# Editing a minibinder against PTS fructose transporter subunit IIA

The target is PTS fructose transporter subunit IIA from Bacillota, or possibly one domain of it.

Target sequence: MSKIINENLIKLNLEADTREEVICELAKLIHSEGRLVSYQDYINEVFDREKKTSTGIGLGIAIPHGKCSAVKTPAVAFGRKKEGIKWDSMDGEPVKIVFLLAVPSDGESCNEHLRILAAISRRLLYEDFIEKLNTIESEKEIVELLQSVI

Starting binder: LHEIRRGFERIFRKLEEGDPEASPDIILELLKILFRAQRIRKEKNSENVRQELKQLARDFIRELEQLAKRSSPEIALAIKYLIMMLEDFLDAN

Computed backbone of the complex, before any changes:
């Protein structure tokens, strides 16, 4: 079974300072994992989706995503930046936690995208989960947490 | 309070099972609604939180009704349960 998230898809100390650079930084992890046929096509789709409405959902969390033919296999990259990133969030707060989703565009992958996002969202109902995302310092521990969800 | 969280959880469980008519945007809109309520509770004393939650409940019902129109029948029903819980909150206060 292909793992949607693993330790190569985690960046606990994002280097980028802007929304677009963060998306690029995380997308490089996905590309290095062999999940993308075309890095640039994927990035363009994520940027196009973000322009329609911000994926900054509040409480320091953003979930940028792209569904396109440039994605070969599904992946989730997790990034954290304690300083915060301006993301045009719903609540006006900077984003510190970013989930970047990559999903193929074919029909069966449509349900996979919805499943992944819904599974993460059910855990976001609980403040202790959000606190763990902000405070865990071990990449392995973050992977174990997220793999138990996805 | 806890019933509203259960309402969101029901919607997300149904979406997790798959819905060929559903878009990820529905999940993001639902989360945005949820997080607005949680942020206000954290930032205000209990009296102000109650009054602001009542106003937000009215706004949330409007937003949820629009989302239900764009949803499959199964998801629309789950959203309707959440709307009923918000209406009960408004009627009790």
């Amino acid at each position: 079974m292909s793992k949607i998230i693993n330790e190569n898809l985690i960046k606990l100390n994002l280097e980028a300072d802007t929304r677009e650079e963060v998306i690029c930084e995380l997308a490089k992890l996905i590309h290095s994992e062999g999940r993308l046929v075309s890095y640039q096509d994927y990035i363009n789709e994520v940027f196009d989706r973000e322009k329609k409405t911000s994926t900054g959902i509040g409480l320091g969390i953003a979930i940028p995503h792209g569904k396109c033919s440039a994605v070969k296999t599904p992946a989730v990259a997790f990034g954290r930046k304690k300083e915060g990133i301006k993301w045009d969030s719903m609540d006006g707060e900077p984003v510190k936690i970013v989930f970047l989703l990559a999903v193929p565009s074919d029909g069966e992958s449509c349900n996979e995208h919805l499943r992944i996002l819904a599974a993460i969202s059910r855990r976001l109902l609980y403040e202790d989960f959000i606190e763990k995302l902000n405070t865990i310092e071990s990449e392995k521990e973050i992977v174990e947490l997220l793999q138990s969800v996805i | 309070l806890h019933e509203i969280r259960r309402g969101f959880e029901r919607i997300f469980r149904k979406l997790e099972e798959g819905d060929p008519e559903a878009s990820p945007d529905i999940i993001l809109e639902l989360l945005k609604i949820l997080f607005r309520a949680q942020r206000i509770r954290k930032e205000k004393n209990s009296e102000n939180v109650r009054q602001e939650l009542k106003q937000l409940a009215r706004d949330f019902i409007r937003e949820l009704e629009q989302l239900a129109k764009r949803s499959s029948p199964e998801i629309a029903l789950a959203i309707k349960y959440l709307i009923m819980m918000l209406e009960d909150f408004l009627d009790a206060n």

Every structure and binding outcome here is a prediction, with no affinity measurements behind it.

## The binder's first two helices

Each round edits the template, the best design so far. In round 1, what does R39H do to a helix 2 arginine resting against the target's D91? It is predicted to be harmless, and the template stands. Histidine only grazes the target's L59, D91 and E93, so the arginine contact seems dispensable.

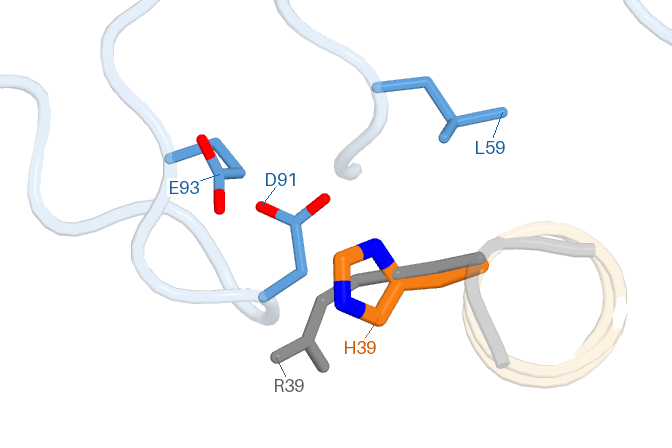
R39H beside the target's L59, D91 and E93, with the old side chain gray, the new one orange and target residues blue. Only one of the repeated predictions is pictured each time, with dashes for its possible hydrogen bonds; only those that persist from model to model count as bonds in the text.

On helix 1, R13 lies against the target's R122, two positive charges together. How does R13Q fare in round 2? Predicted binding is about the same, so R13 stays. Glutamine keeps the contact without the charge, suggesting that the repulsion costs little.

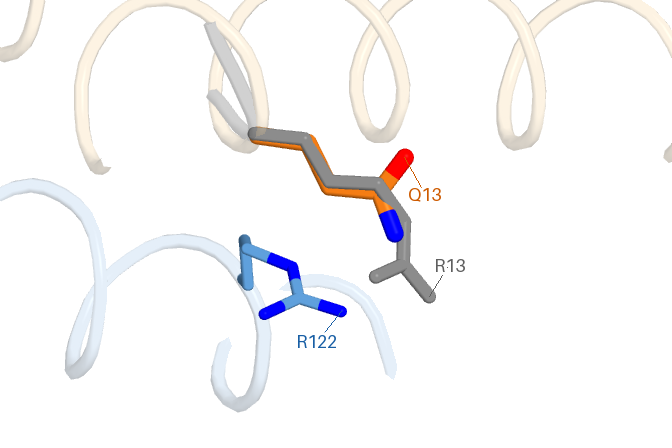
R13Q beside the target's R122.

What about R13K in round 3, which keeps a positive charge facing R122? The prediction is level, and the template stays. Lysine hardly reaches R122, so neither charge nor close contact seems important here.

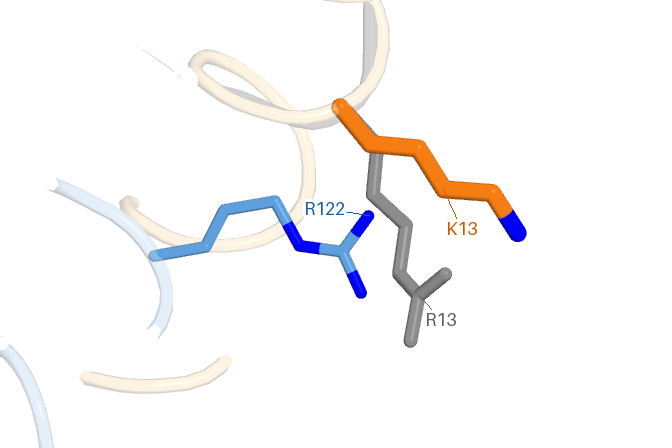
R13K beside the target's R122.

Round 4 tries I33T, at a helix 2 position with no steady target contact. What follows? The design is predicted to bind more tightly and becomes the template. Threonine makes no steady contact either, but the binder's R39 gains a hydrogen bond to the backbone of the target's D91, while its F35 loses the target's I61. Any benefit is probably indirect.

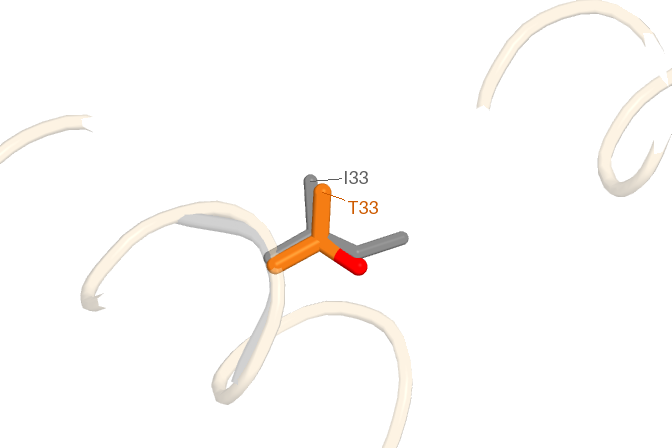
I33T, with no target residue close enough to draw.

The binder's F35 sits against the target's I57, G58 and L59. What happens with F35L in round 5? There is a large predicted loss, and F35 stays. Leucine keeps I57 and L59 but misses G58. Elsewhere, the R39 hydrogen bond disappears and the binder's K42 pairs with the target's E127. Leucine may fit this patch poorly in this pose.

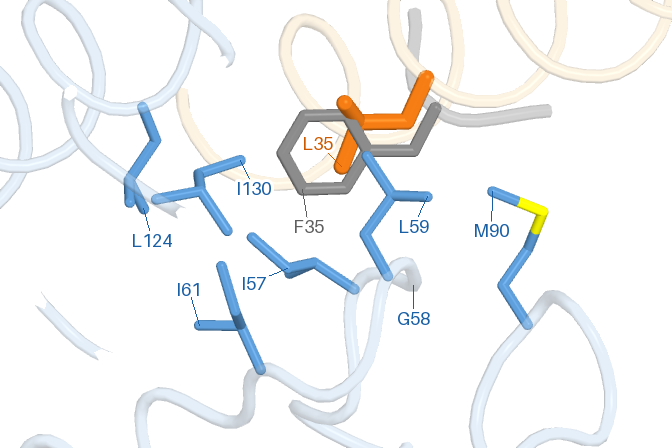
F35L among target residues including I57, G58 and L59.

On helix 1, E16 touches the target's R115 and A119 and forms a salt bridge with R122. What does E16L bring in round 6? It is predicted to bind far worse and is dropped. Leucine contacts R115, A118 and A119, but nonpolar contact probably cannot make up for the lost charge pair.

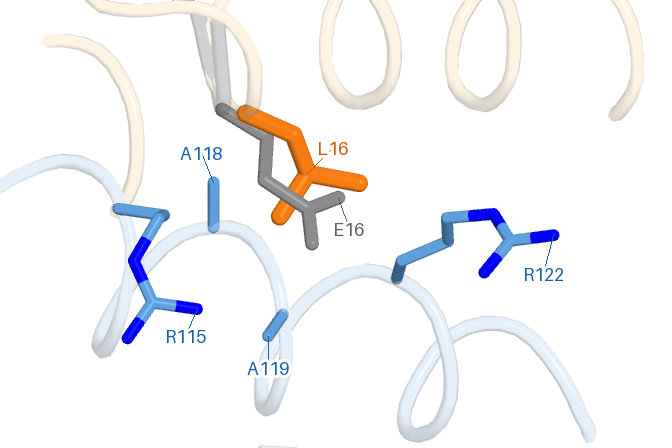
E16L beside the target's R115, A118, A119 and R122.

## Helix 3 and the start of helix 2

L56, on the binder's helix 3, has no steady contact with the target. How does L56M do in round 7? It comes out far ahead in the prediction and becomes the template, with T33 retained.

Methionine also stays off the target, but the pose shifts. Helix 1 withdraws, its R5 and F8 leaving the target's L125, and helix 4 now lies against the target. On helix 2, E21 gains a salt bridge to the target's K67, S23 reaches L114, and L31 reaches L125. Flexible methionine may change how the helices settle together, though the contacts do not show how.

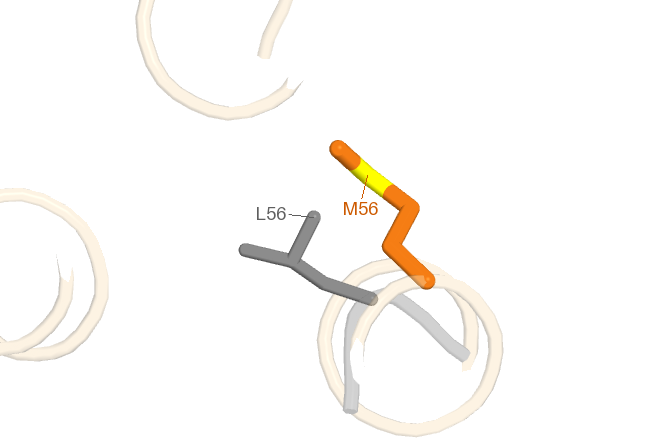
L56M, with the old binder laid onto the new pose and no target residue close enough to draw.

On helix 2, D25 forms a salt bridge with the target's R49. What is the effect of D25A in round 8? The design is predicted to bind far more weakly, so D25 stays. Alanine has no steady contact, and the pose shifts: the E21 bridge breaks and the binder's R5 returns to the target's L125 and Y126. The D25 charge pair probably anchors this end of the helix.

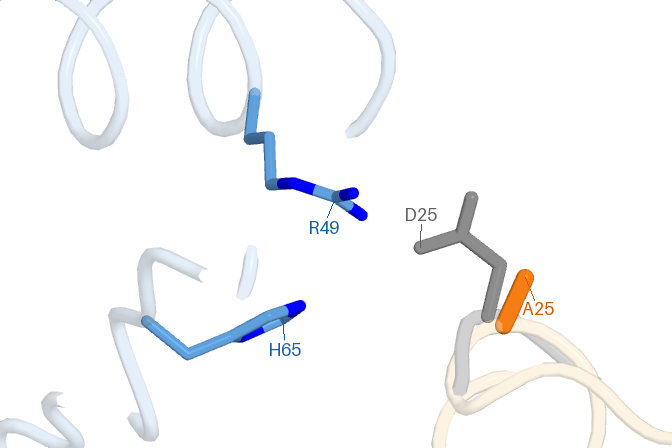
D25A near the target's R49 and H65.

## Helix 4

The binder's M84 leans on the target's R122. What comes of M84Q in round 9? It brings a large predicted loss and is discarded. Glutamine makes no steady contact, and the pose moves, bringing helix 1 back and breaking the E21 bridge. Methionine probably suits the nonpolar stretch of the arginine side chain better than an amide does.

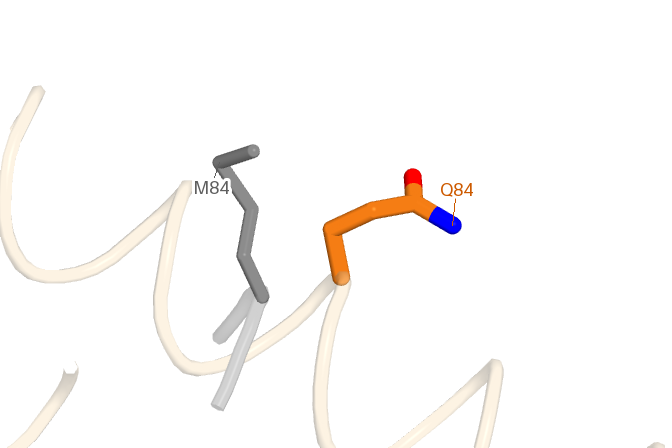
M84Q, with the old binder laid onto the new pose and no target residue close enough to draw.

The binder's D88 touches the target's R122 and Y126, with a salt bridge to the first and a hydrogen bond to the second. How does D88S fare in round 10? It is predicted to be harmless, leaving the template unchanged. Serine still touches both and hydrogen-bonds to R122, which the binder's M85 now also contacts. A small polar group seems sufficient.

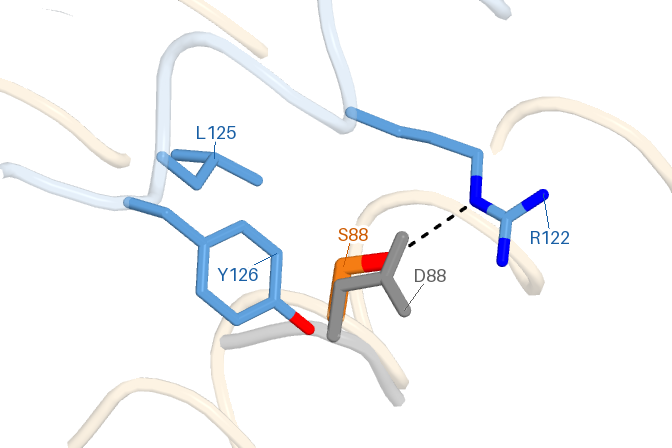
D88S beside the target's R122, L125 and Y126.

Round 11 makes Y81E, replacing a binder ring that covers the target's L114, R115 and A118. What results? The edit is predicted to be very harmful, and Y81 stays. Glutamate finds no steady partner, even in R115, and the pose shifts, with the binder's R5 back on the target. This patch probably needs broad nonpolar cover more than an opposite charge.

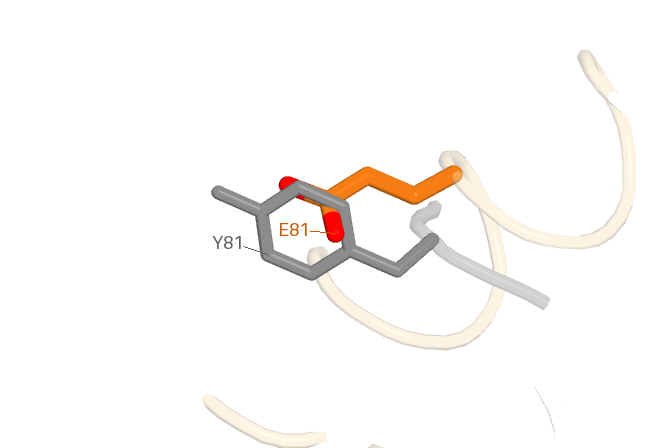
Y81E, with the old binder laid onto the new pose and no target residue close enough to draw.

## Along helix 2

In the current pose, the binder's F35 touches the target's I57, G58, L59, L124 and L125. What does F35I do in round 12? Predicted binding holds steady, and F35 stays. Isoleucine contacts I57, L59 and M90, while the binder's L28 picks up I57 and its L31 picks up L124. Neighbors may be compensating, so a ring is not essential here. Leucine was tried on an earlier template, so the contrast could reflect either pose or side-chain shape.

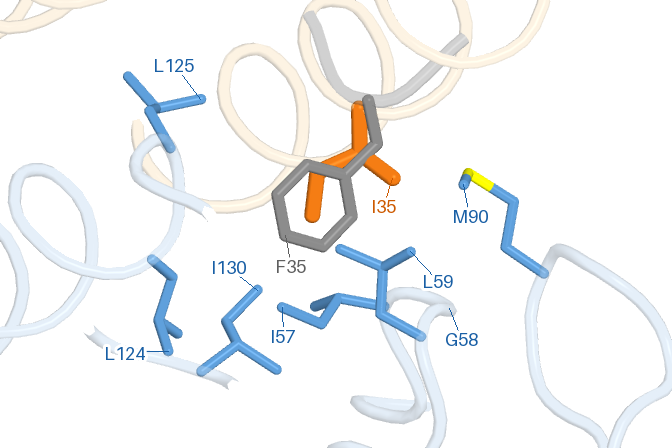
F35I among target residues including I57, L59, M90 and L124.

The binder's K42 forms a salt bridge with the target's E127. How does K42R compare in round 13? There is no clear predicted gain or loss, and the template stands. Arginine, also positive, makes the same bridge.

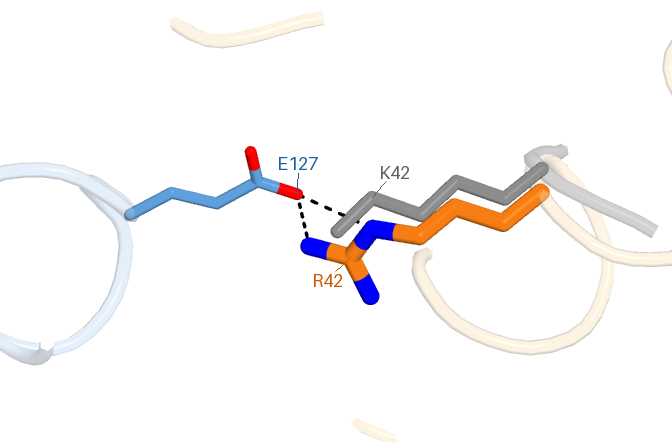
K42R beside the target's E127.

And K42L in round 14, which takes away the charge facing E127? This too is predicted to be harmless and is not carried forward. Leucine has no steady target contact, so the bridge apparently contributes little.

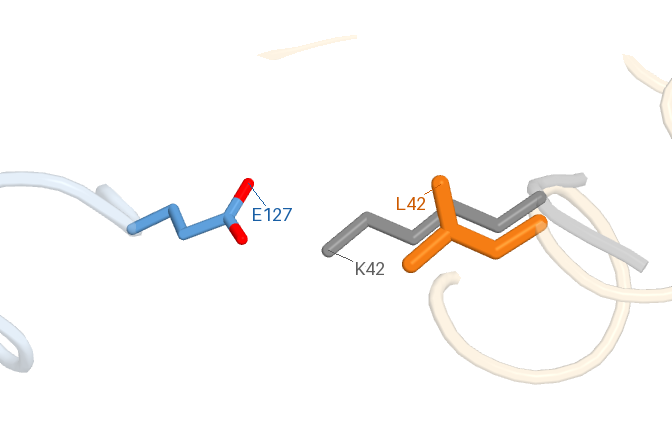
K42L near the target's E127.

The binder's I27 nestles against the target's L114, L117 and A118. What does I27Y bring in round 15? It falls far behind in the prediction, and I27 stays. Tyrosine keeps those contacts and adds a hydrogen bond to S121, but the binder's S23 and P24 lose L114, and its L34 loses L125. The bulky ring probably props the helix away from the surface.

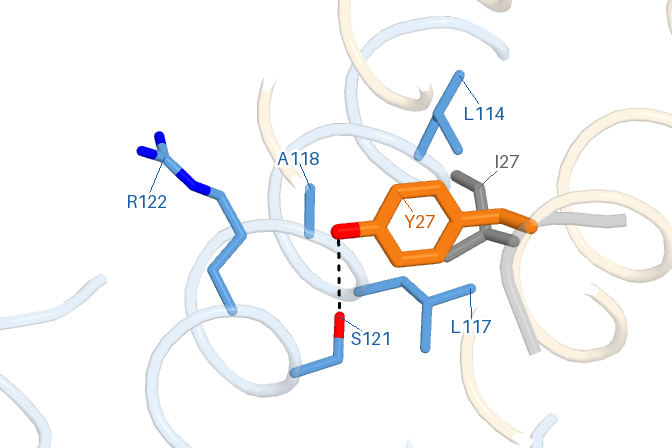
I27Y among target residues including L114, L117, A118 and S121.

Next door, L28 meets the target's T55, I63 and L117. How does L28F do in round 16? It is predicted to bind worse and is set aside. Phenylalanine keeps T55 and I63 and reaches I57 and H65, but loses L117. Leucine's smaller, branched shape may fit this site better.

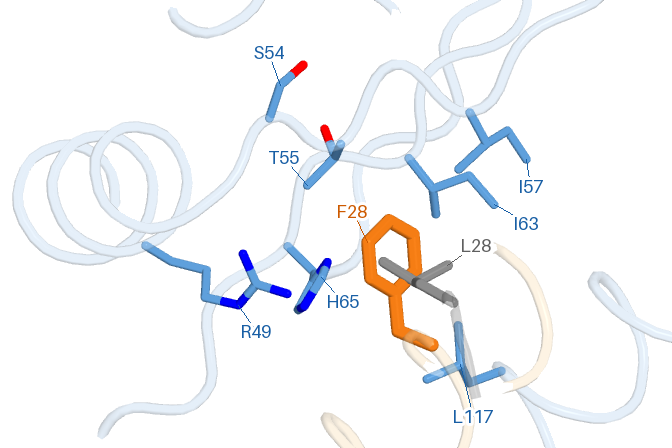
L28F among target residues including T55, I57, I63, H65 and L117.

## What this target wants

The best design, from round 7, carries I33T and L56M. It is predicted to bind far better than the start, with a confidently modelled interface.

Final binder: LHEIRRGFERIFRKLEEGDPEASPDIILELLKTLFRAQRIRKEKNSENVRQELKQMARDFIRELEQLAKRSSPEIALAIKYLIMMLEDFLDAN

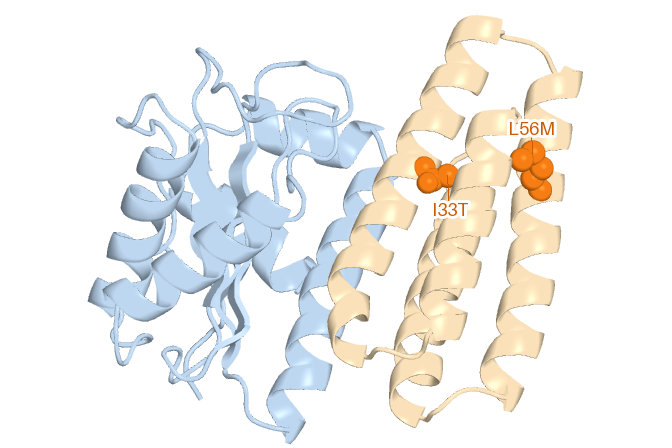
The final complex, with the target pale blue, the binder pale orange and the side chains that differ from the start as orange spheres.

The predictions favor a binder that presents helices 2 and 4. On helix 2, they favor an acid at position 25 facing the target's R49, and medium-sized aliphatic side chains at 27 and 28 against its L114, L117 and I63. Phenylalanine or isoleucine serves at 35, over the target's I57 and L59. On helix 4, they favor tyrosine at 81 across the target's L114, R115 and A118, and methionine at 84 along R122. Away from the contact surface, they favor T33 and M56.

Position 42 appears tolerant, and 88 accepts aspartate or serine. The predictions argue against aromatic rings at 27 or 28, removing the acid at 25, and replacing Y81 or M84 with glutamate or glutamine, respectively. In the earlier pose, they also disfavor leucine at 16 or 35.